The target was the putative HNH nuclease YajD from Bacilli, with the sequence: MTDVKFYKSPRWLAKRDSILRRDKYECQNCKRYFKNKEAKTVHHIYFYEDYPKLSLVSWNLISLCNECHNKMHNRFDDTPTKLGIILQEKKKKEFENWLTPLLIVIKIEVLRERLG

The starting binder was a nanobody (VHH) of 113 residues: QVQLQESGGGLVQPGGSLRLSCAASGTTSGLVLMGWYRQAPGKERELVASIHNSGLTLYAESVEGRFTISRDNVKNTLYLQMNSLKPEDTAMYYCRDYITDSWGQGTQVTVSS

Predicted structure:
């Protein structure tokens, strides 16, 4: 299900433009194969529906042509394809670093309950 | 968006056991960082246990040794096994997905003679 409100928001549109400029308006997957193809969309590597807090985080965003974008998720269940998973694995370090403060907050919450 | 539904609550005598379930839907990447919270009447909601998909678990001191958090990746379901229940454990129990900041609706646990 597409979140139309998010994708029309000024914050998303500004971030999308920033990512396209970062990627020189070129499909980053096609570039891996030494092909030049114009990027048409900005893809969430860790999917928006699963990770809304990563929706505007630059390392989670990549410019793709429509063909490559269509290869990132399975049409019927919206799970990542093999190619989609490869992109996620390339960002695993950034993902783990993003989780670390959450884990610290939870640990602190447990400790503070003992003191209350 | 992930949707969470708790079940398994009920009325139980002191010393008894219950297993709570939290079924997750609307996620394609599984349950990465989850927790159980509880809220007794007149008290603030408090953390009971949390689990990370690495296997790391954390427990509130009041439940450690009696409660066990676990997950089933195939069923996308979070569990809380509650043993040696005490009247103090009476509360509404909620599951939370930390990644999406989502909460379930809760399931009531009442420990009474």
């Amino acid at each position: 299900m597409t979140d139309v409100k998010f994708y029309k928001s000024p914050r998303w549109l500004a971030k999308r433009d920033s990512i396209l400029r970062r990627d020189k308006y070129e499909c980053q997957n096609c570039k891996r194969y030494f092909k030049n193809k114009e990027a048409k969309t900005v893809h969430h590597i860790y999917f928006y529906e699963d990770y809304p807090k990563l929706s505007l985080v630059s390392w989670n965003l990549i410019s793709l042509c429509n063909e490559c974008h269509n290869k990132m998720h399975n049409r019927f269940d919206d799970t990542p394809t093999k190619l989609g998973i490869i992109l996620q694995e390339k960002k695993k370090k950034e993902f783990e670093n993003w989780l670390t403060p959450l884990l610290i907050v939870i640990k602190i919450e447990v400790l503070r309950e003992r003191l209350g | 968006q992930v949707q969470l539904q708790e079940s398994g609550g009920g009325l139980v005598q002191p010393g008894g056991s219950l297993r709570l379930s939290c079924a997750a839907s609307g996620t394609t990447s599984g349950l990465v960082l989850m927790g159980w919270y509880r809220q007794a009447p007149g008290k603030e909601r408090e953390l009971v246990a949390s689990i990370h998909n690495s296997g790391l678990t954390l427990y509130a001191e009041s439940v450690e040794g009696r409660f066990t958090i676990s997950r089933d990746n195939v069923k996308n379901t979070l569990y809380l096994q509650m043993n040696s229940l005490k009247p103090e454990d009476t509360a509404m129990y909620y599951c939370r997905d930390y990644i999406t900041d989502s909460w379930g609706q809760g399931t009531q646990v009442t420990v009474s003679s």

The site was largely helical. On the target, a hydrophobic stretch (F95, W98, L99, L102, L103, I106) led into a more charged one (K107, E109, E113, R114), while D50 to K53 and the loop from D77 to T79 offered further polar groups. The nanobody initially met the D50 region with CDR1 and CDR3, the hydrophobic stretch with all three CDRs, and target E109 and R114 with its framework. Numbering is sequential along each chain and follows no antibody scheme. All structures and effects were computed, and none was confirmed by experiment.

The mutant G30K+V32L+H52L+I99V was predicted to impair binding severely. Binder H52 in CDR2 had rested against target L103, and I99 in CDR3 against target Y51 and W98, whereas G30 and V32 in CDR1 made little or no contact. Shortening I99 may have loosened the aromatic packing, but the mutant could not be placed reliably on the target, and the starting design was retained.

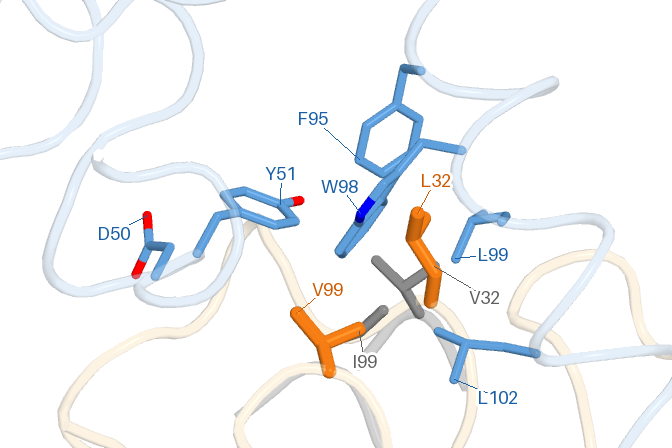
Binder I99V and V32L, laid onto the starting pose near target Y51, F95 and W98, with old side chains in gray, new ones in orange and target residues in blue. These views use one predicted model apiece and draw its polar contacts as dashes; a bond that most other predictions lack is treated as absent in the text.

With T27P+S29N+Y98F+D101N, predicted binding was also greatly reduced. In CDR1, T27 and S29 had formed hydrogen bonds to target D50 and Y51, respectively, while Y98 and D101 in CDR3 lay by target K53. Proline has no hydrogen-bond donor to offer D50, a plausible cost, although no dependable complex emerged to show it.

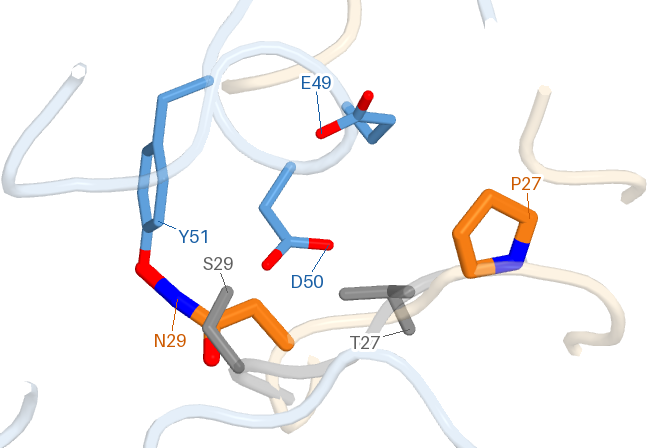
Binder S29N and T27P beside target E49, D50 and Y51.

L56N+Y98F was expected to be a stronger binder and became the current lead. Position 56 in CDR2 had no lasting contact before or after. Binder Y98 had touched target I106 and made a backbone hydrogen bond with target K53; F98 lost that bond and settled against both L102 and I106. A ring without a hydroxyl probably suited these aliphatic neighbours, though neither mutation was tested alone.

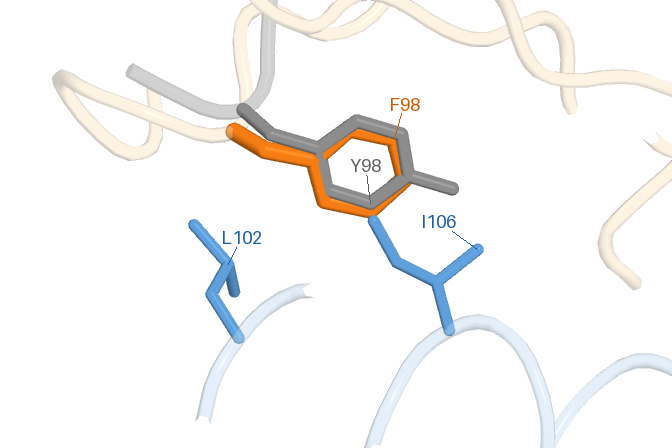
Binder Y98F with target L102 and I106.

Relative to this lead, G26Y+S29G+L58F+R96S sharply reduced predicted binding. Binder S29 had by now been hydrogen-bonding to target D50, and L58 in CDR2 lay against target K107; R96 only grazed target E109, and G26 had no regular partner. Glycine removed the serine hydroxyl and may have made CDR1 more flexible, but without a credible pose the cause remained open.

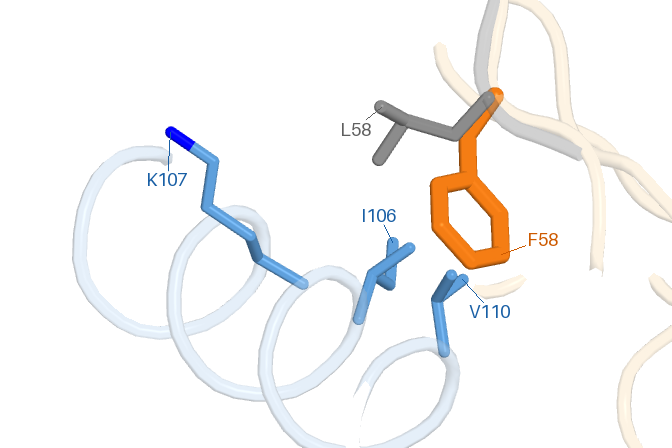
Binder L58F, laid onto the current lead's pose near target I106, K107 and V110.

The single mutation S29R was predicted to improve binding and was carried forward. Arginine still packed against target D50 and Y51, and replaced the serine's hydrogen bonds with one to the D50 backbone, while binder T28 lost its packing against target D78. These contacts did not clearly explain the gain. A long, positive side chain may have suited the acidic surroundings, although no salt bridge was seen.

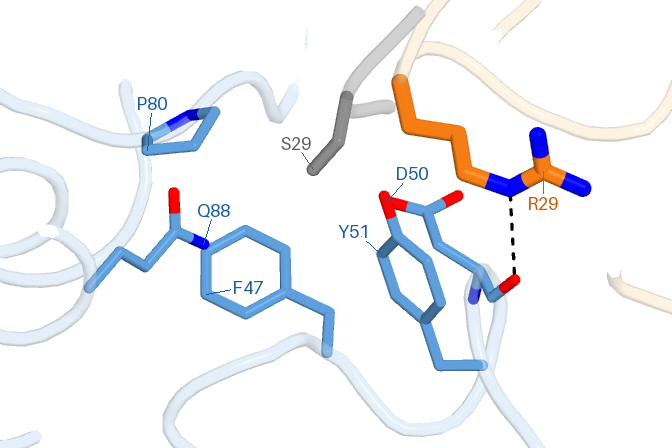
Binder S29R among target F47, D50, Y51, P80 and Q88.

T28N+R29H was expected to be a weaker binder than the current lead. Binder N28 gained a backbone hydrogen bond with target D50 and contact with T79, and framework A60 reached target E113. H29, however, kept only target Y51, suggesting that the shorter, mostly neutral histidine could not replace arginine against D50.

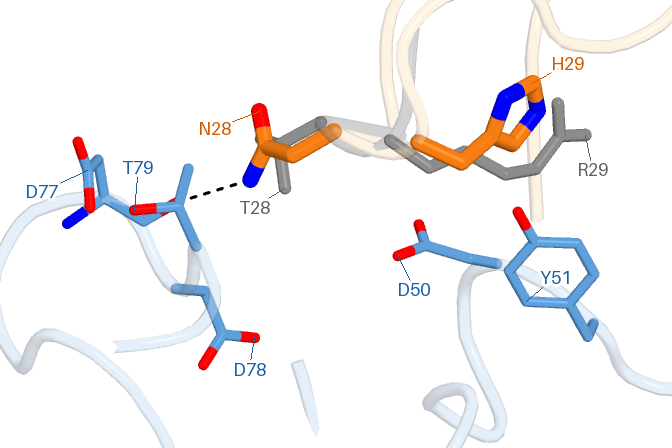
Binder T28N and R29H with target D50, Y51 and D77 to T79.

Predicted binding was much reduced by T28E+L33M+I99T+D101S. Binder L33 had nestled among target L102, L103 and I106, whereas T28 and D101 were peripheral. No reliable arrangement was found for the mutant. Possible liabilities included a glutamate near the target's aspartates, a more flexible chain at 33, and a polar threonine where I99 had met aromatic rings.

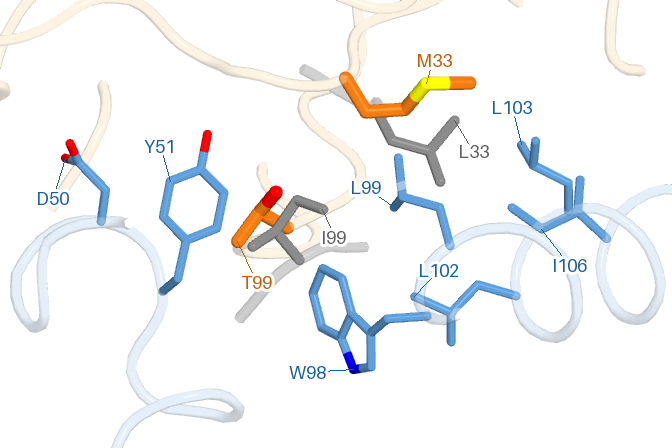
Binder L33M and I99T near target Y51, W98, L102, L103 and I106.

The related T28R+L33M+H52Y+I99E was likewise predicted to impair binding heavily, and its placement was uncertain. Arginine at 28 might have complemented the acidic target loop, but glutamate at 99 introduced a charge where isoleucine had packed against target Y51 and W98. The recurring L33M could equally have contributed, and the effect of H52Y beside target L103 could not be separated.

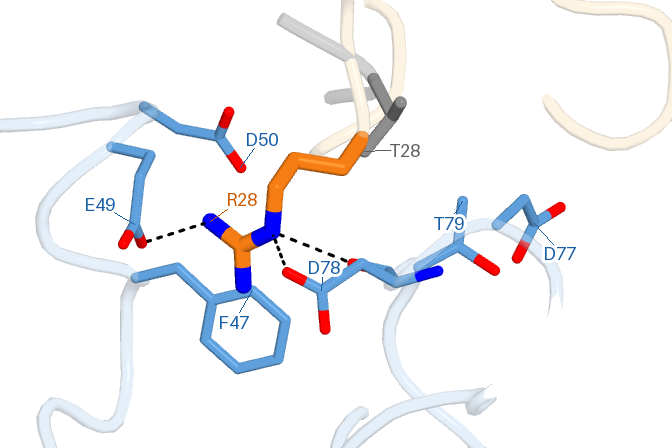
Binder T28R near target E49, D50, D77 and D78.

S50L+Y59L+I99L+T100V was expected to be a far weaker binder. In CDR2, S50 and Y59 had only brushed target I106 and V110; in CDR3, I99 had met the target's aromatics and T100 its P52. Every new residue was aliphatic, yet no convincing complex resulted, which suggested that shape mattered as well as hydrophobicity.

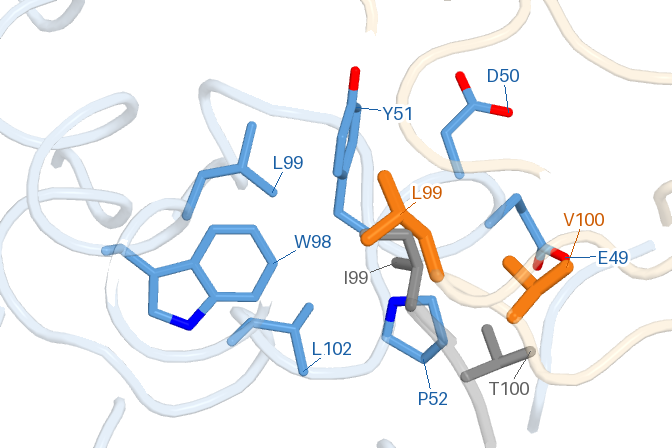
Binder I99L and T100V with target Y51, P52 and W98.

For S50A+L58G+Y59S+R96L, predicted binding was again greatly reduced. All four side chains became smaller, and glycine removed the one that had leaned on target K107. The others had made only glancing contact with target I106, V110 and E109. Lost coverage of this helix was a possible cause, but the new contacts could not be established.

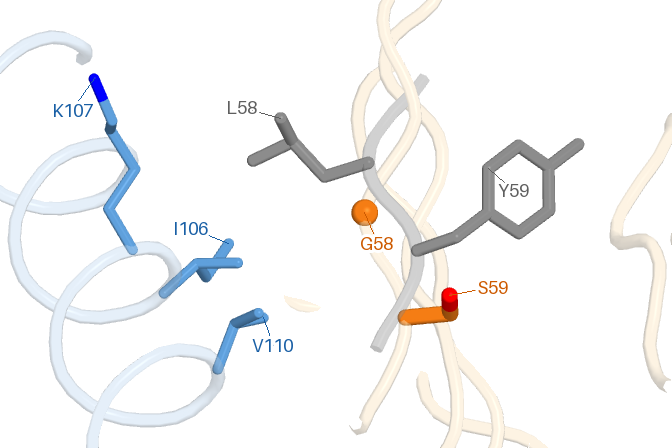
Binder L58G and Y59S beside target I106, K107 and V110.

H52L+I99K was predicted to impair binding drastically, leaving no trustworthy pose. It removed the ring facing target L103 and brought a charge to the position facing Y51 and W98. Every mutant altering binder I99 had fared badly, but so had both carrying H52L, so either mutation could have been responsible.

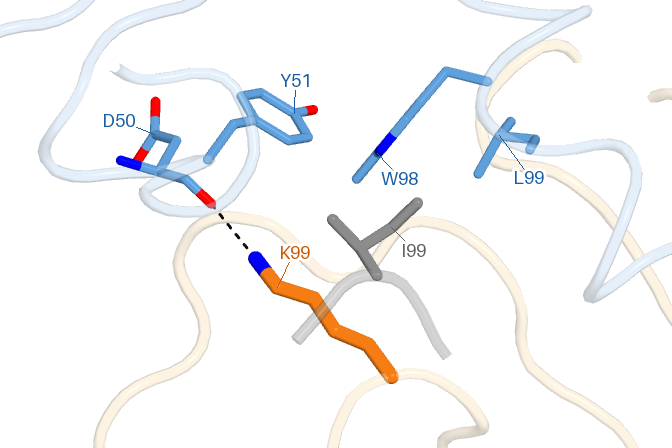
Binder I99K near target D50, Y51, W98 and L99.

R29I+V32L+L58V+F98V was also expected to be a much weaker binder. Isoleucine could not reproduce arginine's side-chain hydrogen bond to target D50, and the valines at 58 and 98 offered less reach toward target K107 and toward L102 and I106, respectively. These were inferences from the current lead, since the mutant's position was unresolved.

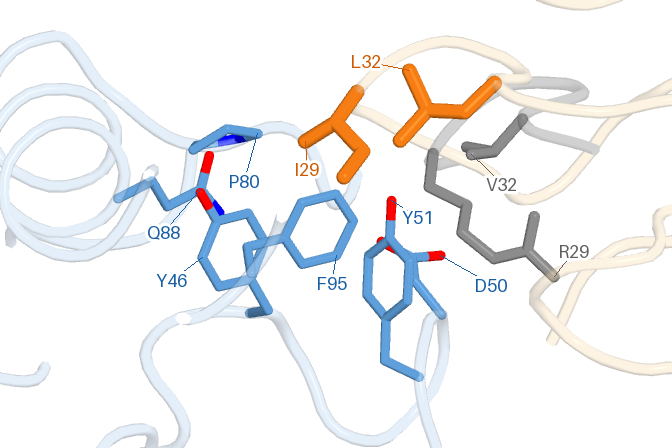
Binder R29I and V32L with target D50, Y51 and F95.

T28N alone left predicted binding essentially unchanged and was not retained. Threonine had merely skimmed the target, whereas asparagine hydrogen-bonded to the backbone of target D77 and contacted T79. This neutral result pointed to R29H as the likelier cause of the loss with T28N+R29H.

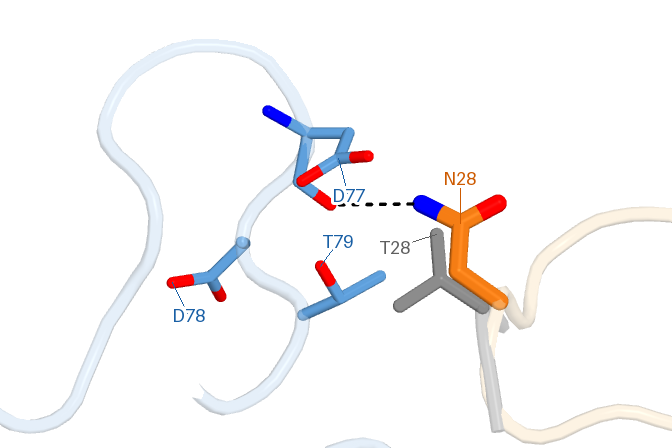
Binder T28N beside target D77, D78 and T79.

Nor did D101G appreciably alter predicted binding. Both aspartate and glycine at this CDR3 position made only marginal contact with target K53, so the carboxylate appeared dispensable in the current lead, which stayed as it was.

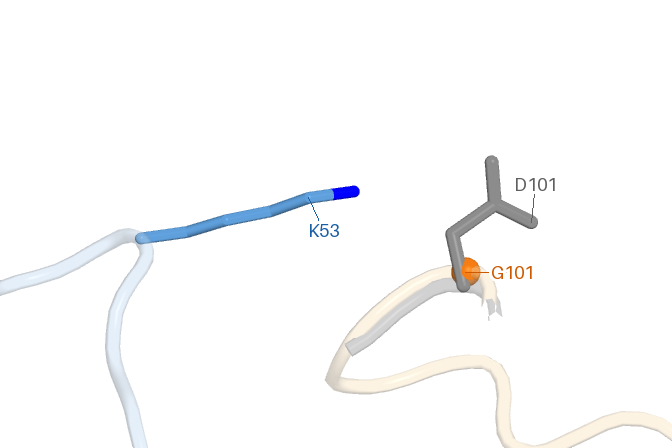
Binder D101G and target K53.

With N53M, predicted binding remained about the same, and the mutant was set aside. The CDR2 asparagine had no consistent partner, and methionine just reached target F95, apparently too lightly to matter.

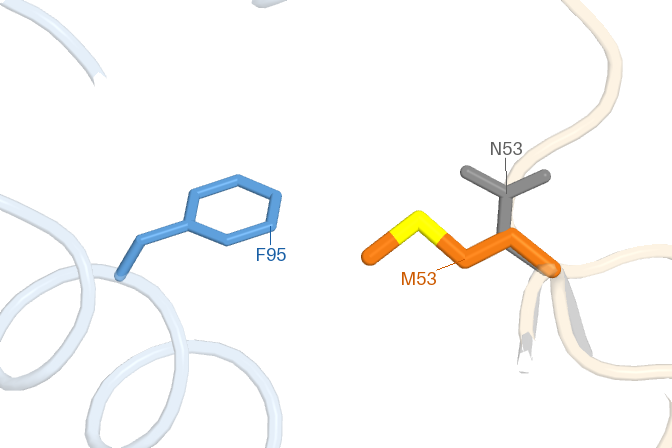
Binder N53M and target F95.

L58D was predicted neither to improve nor to impair binding, and was not adopted. Packing against target K107 gave way to a salt bridge with the same residue. Lysine offers both a hydrocarbon stem and a charged tip, and the two ways of engaging it seemed comparable here.

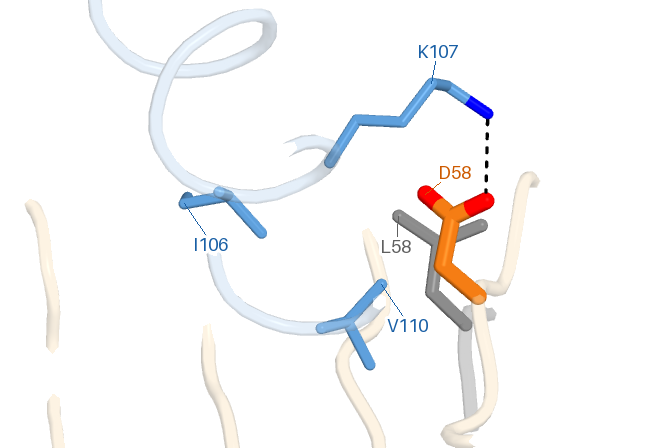
Binder L58D with target I106, K107 and V110.

T28N+V32L+H52Y+N53M was expected to be a stronger binder and replaced the current lead. Binder N28 again engaged target D77 and T79, while L32, like valine, scarcely met target Y51. In CDR2, Y52 extended the histidine's contact with target L103 to include I106, and M53 now rested on target L99. Elsewhere, binder S62 gained a backbone hydrogen bond with target E113, and I99 lost its packing with target W98. Broader coverage of the hydrophobic helix was a reasonable explanation. Because T28N and N53M had been neutral alone, the gain probably came from H52Y, V32L or mutations acting together.

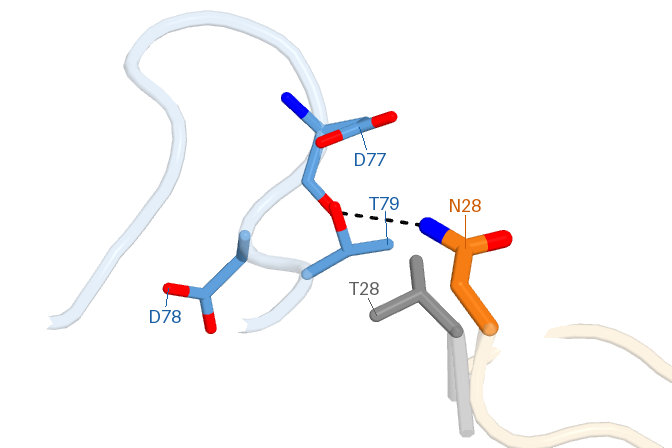
Binder T28N, in the combined mutant, with target D77, D78 and T79.

L32R+F98L greatly reduced predicted binding, and no well-defined complex was obtained. Arginine brought bulk and charge to a position near target Y51, while leucine removed the ring that had covered target L102 and I106. As with F98V, loss of the ring was a plausible but unisolated cause.

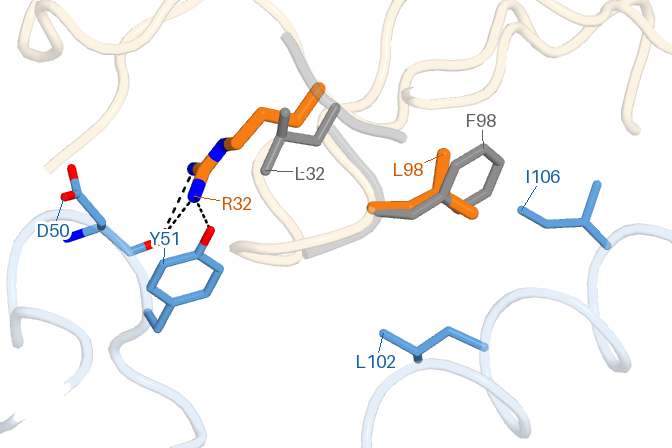
Binder F98L and L32R near target D50, Y51, L102 and I106.

The best design therefore carried T28N+S29R+V32L+H52Y+N53M+L56N+Y98F and was expected to be a far stronger binder than the start, with a confidently modelled interface. Its sequence was: QVQLQESGGGLVQPGGSLRLSCAASGTNRGLLLMGWYRQAPGKERELVASIYMSGNTLYAESVEGRFTISRDNVKNTLYLQMNSLKPEDTAMYYCRDFITDSWGQGTQVTVSS

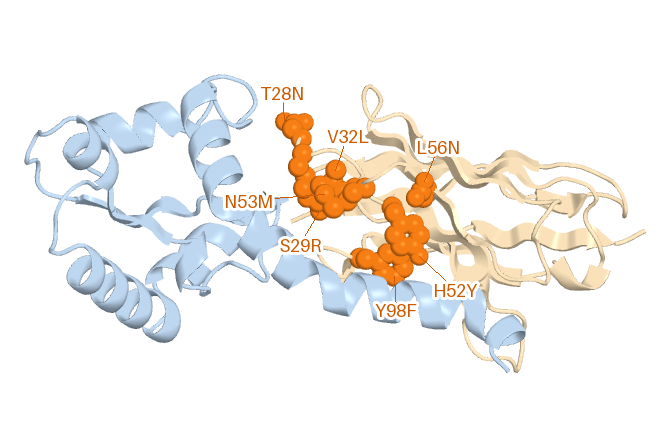
The whole final complex, with the target in pale blue, the binder in pale orange and side chains that differ from the start as orange spheres.

Overall, the predictions favored a binder that covered target L99, L102, L103 and I106 with nonpolar and aromatic side chains, here L33, Y52, M53 and F98, while I99 and T100 met target Y51 and P52. Around target D50 and D77 they favored hydrogen-bond donors at binder positions 27 to 29, especially arginine at 29, the only individually isolated gain. The opposite edge was more polar, with binder Y37 hydrogen-bonded to target E109 and E64 paired with target R114. Binder position 58 accepted leucine or aspartate against target K107, and D101 ended in a salt bridge with target K53, although glycine had been tolerated earlier. The predictions disfavored mutants that replaced binder I99 or L33, removed the ring at 52 or 98, or gave up R29, though each of these cautions rested on several mutations made together.